A binder for this site on the HopJ type III effector protein from Pseudomonadota had to grip a surface of mixed character: short strands and a loop, where valine and alanine sit among acidic side chains and polar backbone groups. Covering the nonpolar parts sheds water favorably, but covering a charge is costly unless it gains a partner.

The target sequence was: MTIQDLITQVRSQPQSVEFSQVINAIQQHYQYTATAFTNGDVVNEKGSNEGSCKIFYFAQLNQLTESETLHLFGTFYRKDVLQHPKANDHGNIRNFMNTGWRGIKFESAALAPLKA

The starting binder, a 121-residue nanobody, was: QVQLQESGGGLVQAGGSLRLSCAASGRTFSIKVMGWFRQAPGKEREFVAAIIRSSGITNYADSVKGRFTISRDNAKNTVYLQMNSLKPEDTAVYYCAARERGLFLARADYWGQGTQVTVSS

All structures and binding effects described here came from computer prediction, not from experiments. Numbering runs sequentially along each chain, without an antibody scheme. Each mutant was compared with the parent sequence, the best design up to that point. Residues belong to the binder unless marked as the target's.

The first mutant, Phe104→Asp + Arg107→Ala, altered CDR3. Phe104 had rested against target Ala36, Phe37, Thr38, Val43 and Glu45, and Arg107 had formed a salt bridge with target Glu107. It was a far poorer predicted binder, with no reliable placement. Adding an acid while removing a base probably clashed with this acidic patch.

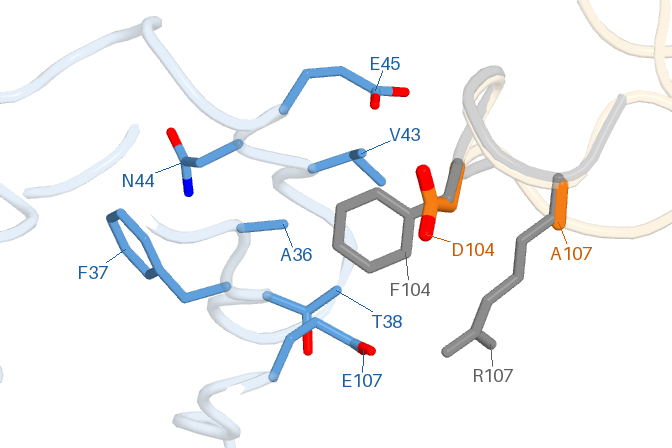
Phe104→Asp + Arg107→Ala overlaid on the parent's pose near target Val43, Glu45 and Glu107, with old side chains gray, new ones orange and target residues blue. Only one of the repeated predictions is pictured each time, with dashes for its possible hydrogen bonds; the description keeps to bonds found in a majority of the models.

In Asn59→His + Ala106→Val, the CDR2 asparagine had hydrogen-bonded to the backbone of target Val43, while the CDR3 alanine had grazed target Glu45. A much poorer predicted binder resulted. No dependable pose emerged, perhaps because either larger side chain crowded the strand.

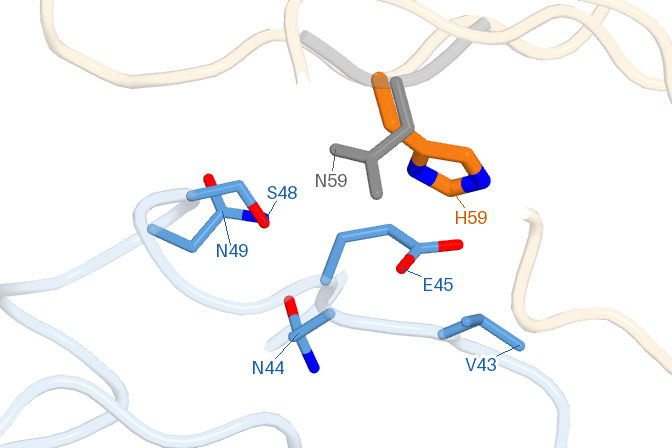
Asn59→His near target Val43, Glu45 and Ser48.

Leu103→Met + Phe104→Tyr replaced a leucine lying against target Val43 and its broadly packed neighbor. This was a far poorer predicted binder. Met103 kept Val43 and Asn59 gained a hydrogen bond to target Ser48, but Tyr104 lost target Phe37 and Glu45, suggesting a less favorable seat for the ring.

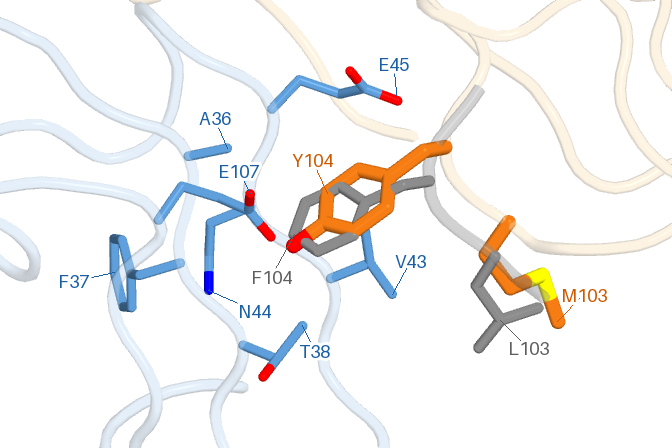
Leu103→Met + Phe104→Tyr near target Ala36, Thr38 and Val43.

Ile52→Tyr + Phe104→Arg paired a CDR2 position lacking steady contact with the same packed phenylalanine. The mutant was a better predicted binder and became the parent sequence. Arg104 packed against target Val43 and Glu45 and formed salt bridges with target Glu45 and Glu107. Tyr52 brushed target Val43 and Glu45, and framework Glu44 gained a salt bridge to target Lys46. Charge pairing plausibly helped, although neither change was tested alone.

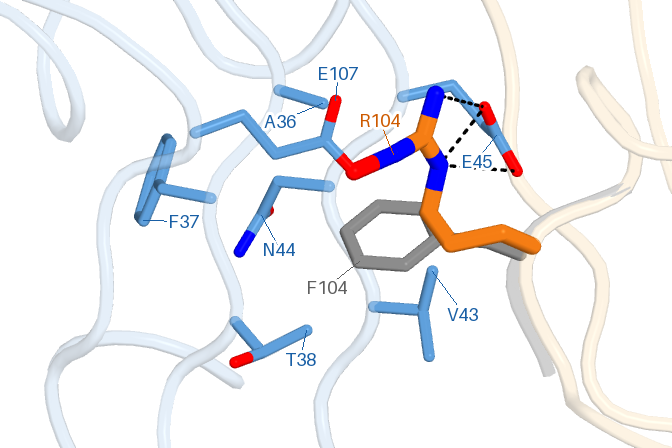
Phe104→Arg near target Val43, Glu45 and Glu107.

Arg104→Asn + Arg107→Tyr exchanged the arginines that paired with target Glu45 and Glu107. The outcome was a far poorer predicted binder without a settled pose, probably because neutral side chains left those carboxylates uncompensated.

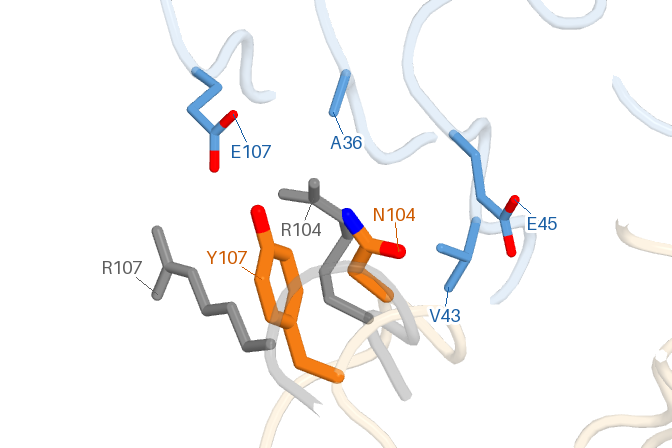
Arg104→Asn + Arg107→Tyr near target Glu45 and Glu107.

With Leu103→Val + Arg107→Ser, the contacts at stake were target Val43 and Glu107, respectively. This made a poorer predicted binder. Val103 still reached Val43, whereas Ser107 found no steady partner, so the missing salt bridge was the likelier cause.

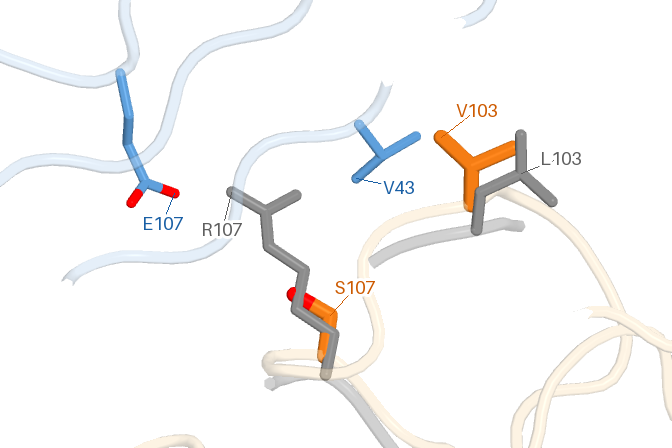
Leu103→Val + Arg107→Ser near target Val43 and Glu107.

Leu103→Asn + Ala106→Val changed the residues packing against target Val43 and skimming target Glu45. It gave a much poorer predicted binder. Both contacts survived, but the pose shifted. An amide may have suited the valine poorly, or branching at 106 may have disturbed the loop.

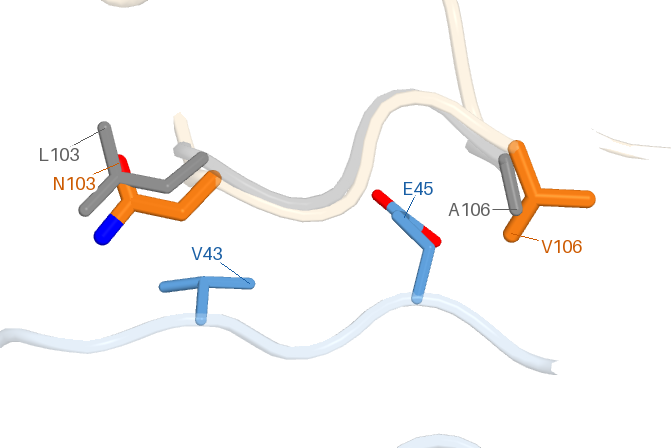
Leu103→Asn + Ala106→Val near target Val43 and Glu45.

Ala106→Ile + Arg107→Asn involved that light touch on target Glu45 and the salt bridge to target Glu107. Here the mutant was a far poorer predicted binder. Ile106 still only grazed Glu45 and Asn107 made no lasting contact, so the extra bulk apparently bought nothing to offset the lost charge.

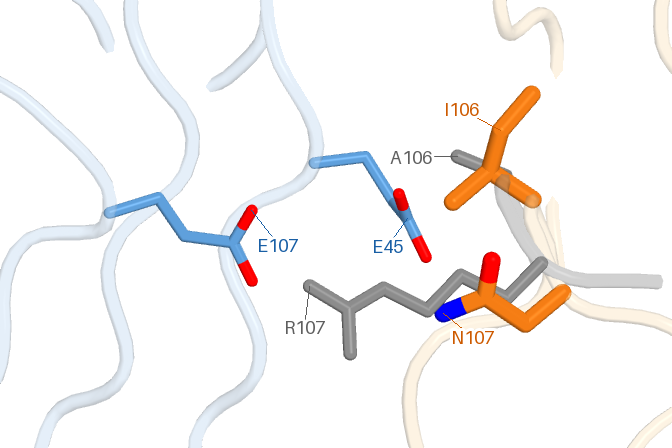
Ala106→Ile + Arg107→Asn near target Glu45 and Glu107.

In Leu105→Asn + Ala106→Arg, both original residues had met target Glu45, the leucine through a backbone hydrogen bond. The pair produced a far poorer predicted binder that could not be placed reliably. Backbone bonds depend on loop shape, which either change might have upset.

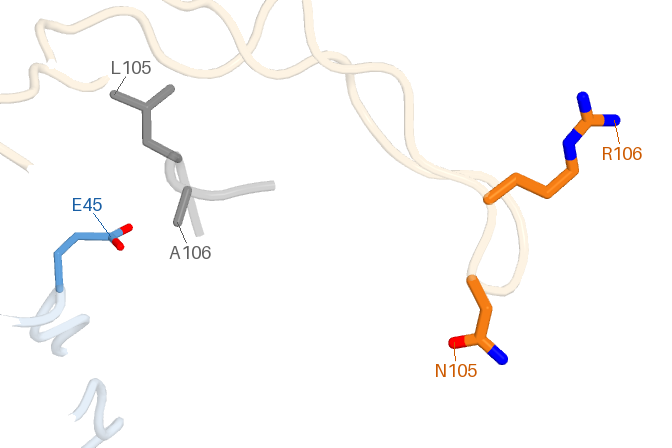
Leu105→Asn + Ala106→Arg overlaid on the parent's pose near target Glu45.

Tyr52→Ile + Ile57→Phe, both in CDR2, replaced a ring brushing target Val43 and Glu45 and an isoleucine without steady contact. It was about as good a predicted binder, and the parent sequence stayed. Ile52 lost touch, Phe57 packed against target Val42, and Asn59 moved its backbone partner from target Val43 to Glu45. One ring may have compensated for the other.

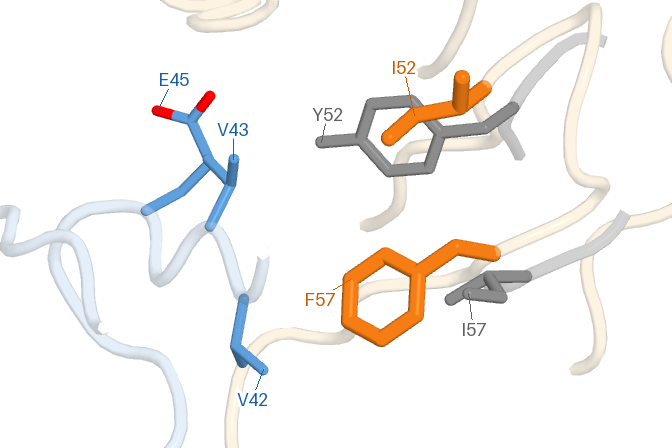
Tyr52→Ile + Ile57→Phe near target Val42, Val43 and Glu45.

Leu103→Trp + Leu105→Ala altered the leucines that packed on target Val43 and bonded through the backbone to target Glu45. A far poorer predicted binder came out, its pose unresolved. The indole may have been too large, or alanine too small to support the loop.

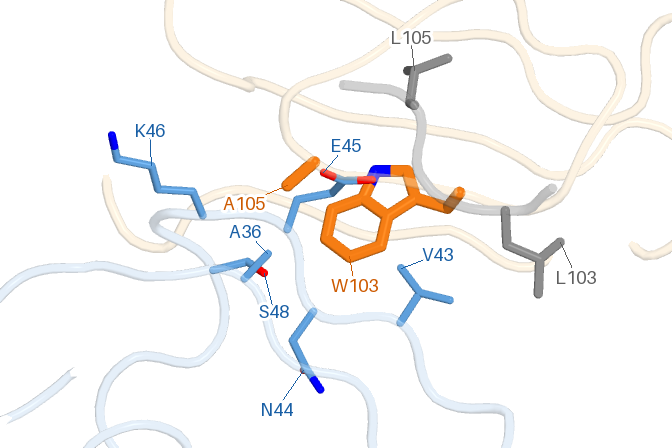
Leu103→Trp + Leu105→Ala overlaid on the parent's pose near target Val43 and Glu45.

Leu103→Phe + Arg104→Asn took in residues that both touched target Val43, the arginine also bridging target Glu45 and Glu107. This too was a much poorer predicted binder, with no trustworthy pose. Losing the charge was a plausible cause, though the ring could have contributed.

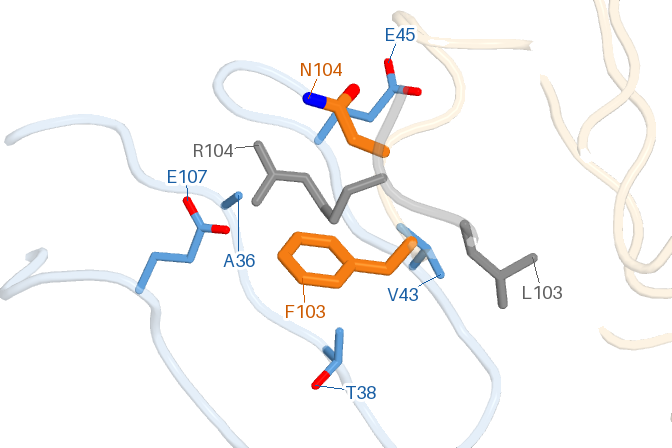
Leu103→Phe + Arg104→Asn near target Val43, Glu45 and Glu107.

Leu103→Phe + Ala106→Asn changed the packing on target Val43 and the glancing contact with target Glu45. The mutant was a far poorer predicted binder and found no clear orientation. Both arginines remained, suggesting that charge alone could not anchor the loop.

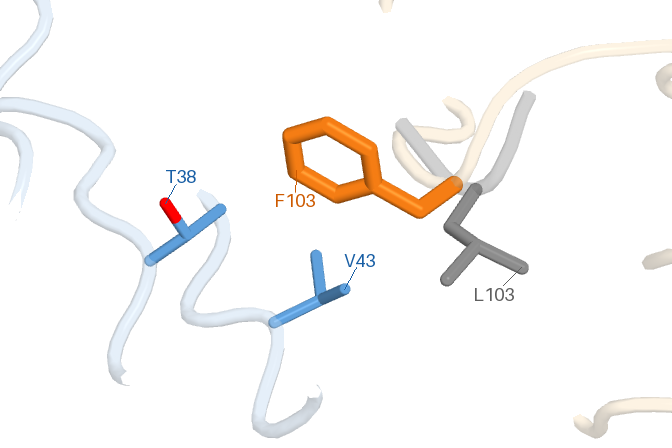
Leu103→Phe overlaid on the parent's pose near target Thr38 and Val43.

For Asn59→Arg + Ala106→Gly, the original contacts were a hydrogen bond to the target Val43 backbone and a brush with target Glu45. The result was a far poorer predicted binder with an uncertain pose. Arginine may not have fitted the asparagine's place, and glycine may have loosened CDR3.

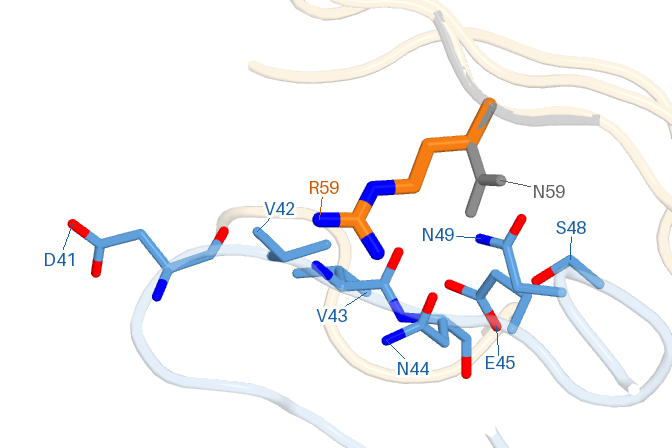
Asn59→Arg overlaid on the parent's pose near target Val43 and Glu45.

Leu105→Lys + Ala106→Tyr replaced the backbone-bonded leucine and the alanine beside target Glu45. It proved a much poorer predicted binder, lacking any convincing placement. Positive charge evidently did not help everywhere, or the tyrosine outweighed any benefit.

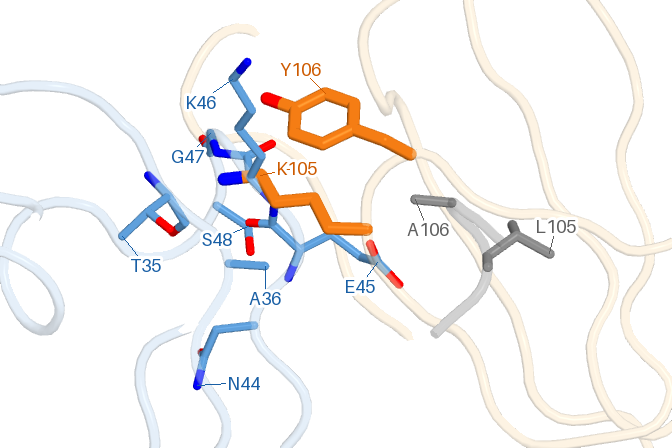
Leu105→Lys + Ala106→Tyr overlaid on the parent's pose near target Glu45 and Lys46.

Met34→Ile + Ile57→Tyr changed residues in CDR1 and CDR2, neither in steady contact with the target. This mutant was a better predicted binder and was carried forward as the parent sequence. Tyr57 packed against target Val42 and Val43 and hydrogen-bonded to the Val43 backbone. Tyr52 now packed on that same valine, and Asn59 switched to the target Glu45 backbone. A phenol, offering both a nonpolar face and a hydroxyl, plausibly suited this strand. Ile34 stayed out of contact, but an indirect contribution remained possible.

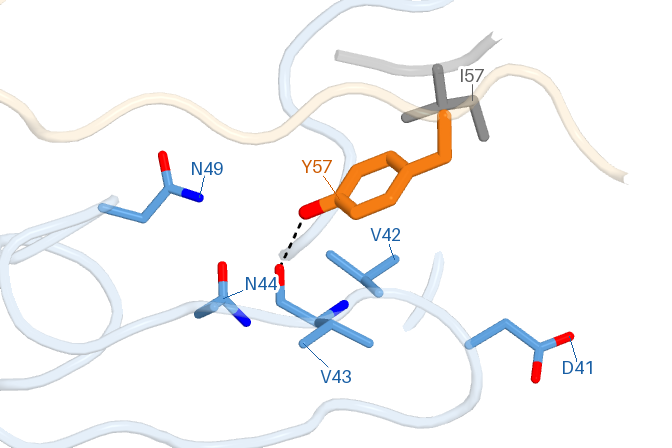
Ile57→Tyr near target Val42 and Val43.

Tyr52→Ile + Tyr57→Leu replaced both rings on target Val43, including the one that covered target Val42 and bonded to the backbone. That gave a poorer predicted binder. The new side chains only skimmed target Asp41, while Arg104 traded target Ala36 for Val43. Aliphatic groups seemingly could not match the tyrosines' reach or hydrogen bonding.

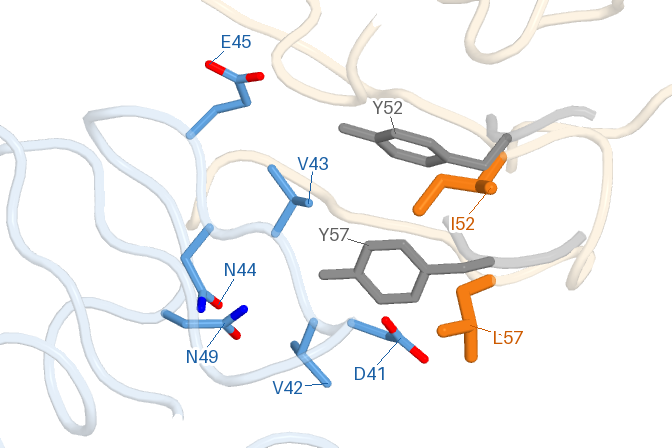
Tyr52→Ile + Tyr57→Leu near target Asp41, Val42 and Val43.

In Asn59→Thr + Arg104→Tyr, the asparagine had hydrogen-bonded to target Ser48 and the Glu45 backbone, and the arginine had packed on target Ala36 and Glu45 while bridging Glu45 and Glu107. It was a far poorer predicted binder. Tyr104 packed widely and bonded to the target Thr38 backbone, and framework Asp62 gained packing on target Asn49, but the salt bridges at 104 vanished and Thr59 made only faint contacts. Broader packing apparently could not replace the lost polar pairings.

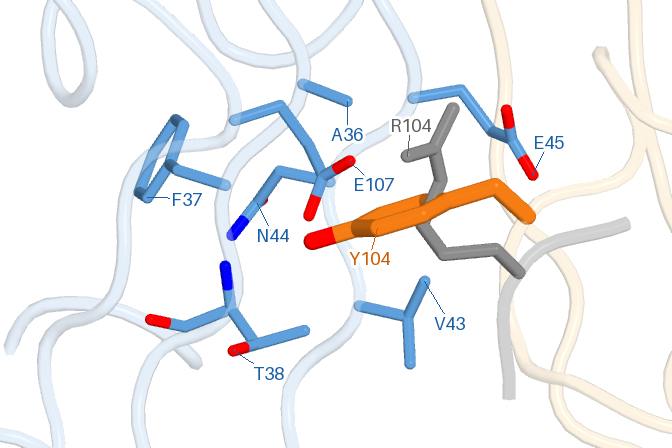
Arg104→Tyr near target Thr38, Glu45 and Glu107.

The best design overall carried Met34→Ile + Ile52→Tyr + Ile57→Tyr + Phe104→Arg and was a far better predicted binder than the start, with a confidently modelled interface.

Its sequence was: QVQLQESGGGLVQAGGSLRLSCAASGRTFSIKVIGWFRQAPGKEREFVAAIYRSSGYTNYADSVKGRFTISRDNAKNTVYLQMNSLKPEDTAVYYCAARERGLRLARADYWGQGTQVTVSS

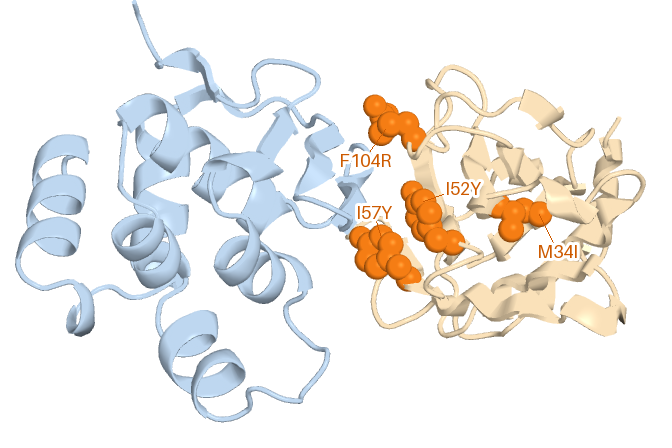
The final complex, with the target pale blue, the binder pale orange and the changed side chains as orange spheres.

The predictions favored arginines at 104 and 107 facing target Glu45 and Glu107, tyrosines at 52 and 57 over the target's Val42–Val43 stretch, and a compact amide at 59 for hydrogen bonding. They favored keeping Leu103 against target Val43, Leu105 with its backbone bond to target Glu45, and the small Ala106. Unchanged framework residues completed the interface: Glu44 paired with target Lys46, Phe47 packed on target Glu45, and Asp62 and Lys65 bonded to the target's Gly47–Glu50 segment, although Asp62 lay near the like-charged Glu50. Because changes came in pairs, individual preferences remained inferences. The things to avoid, by these predictions, were removing either arginine, replacing Asn59, stripping both CDR2 rings, and altering the size or polarity of positions 103, 105 and 106.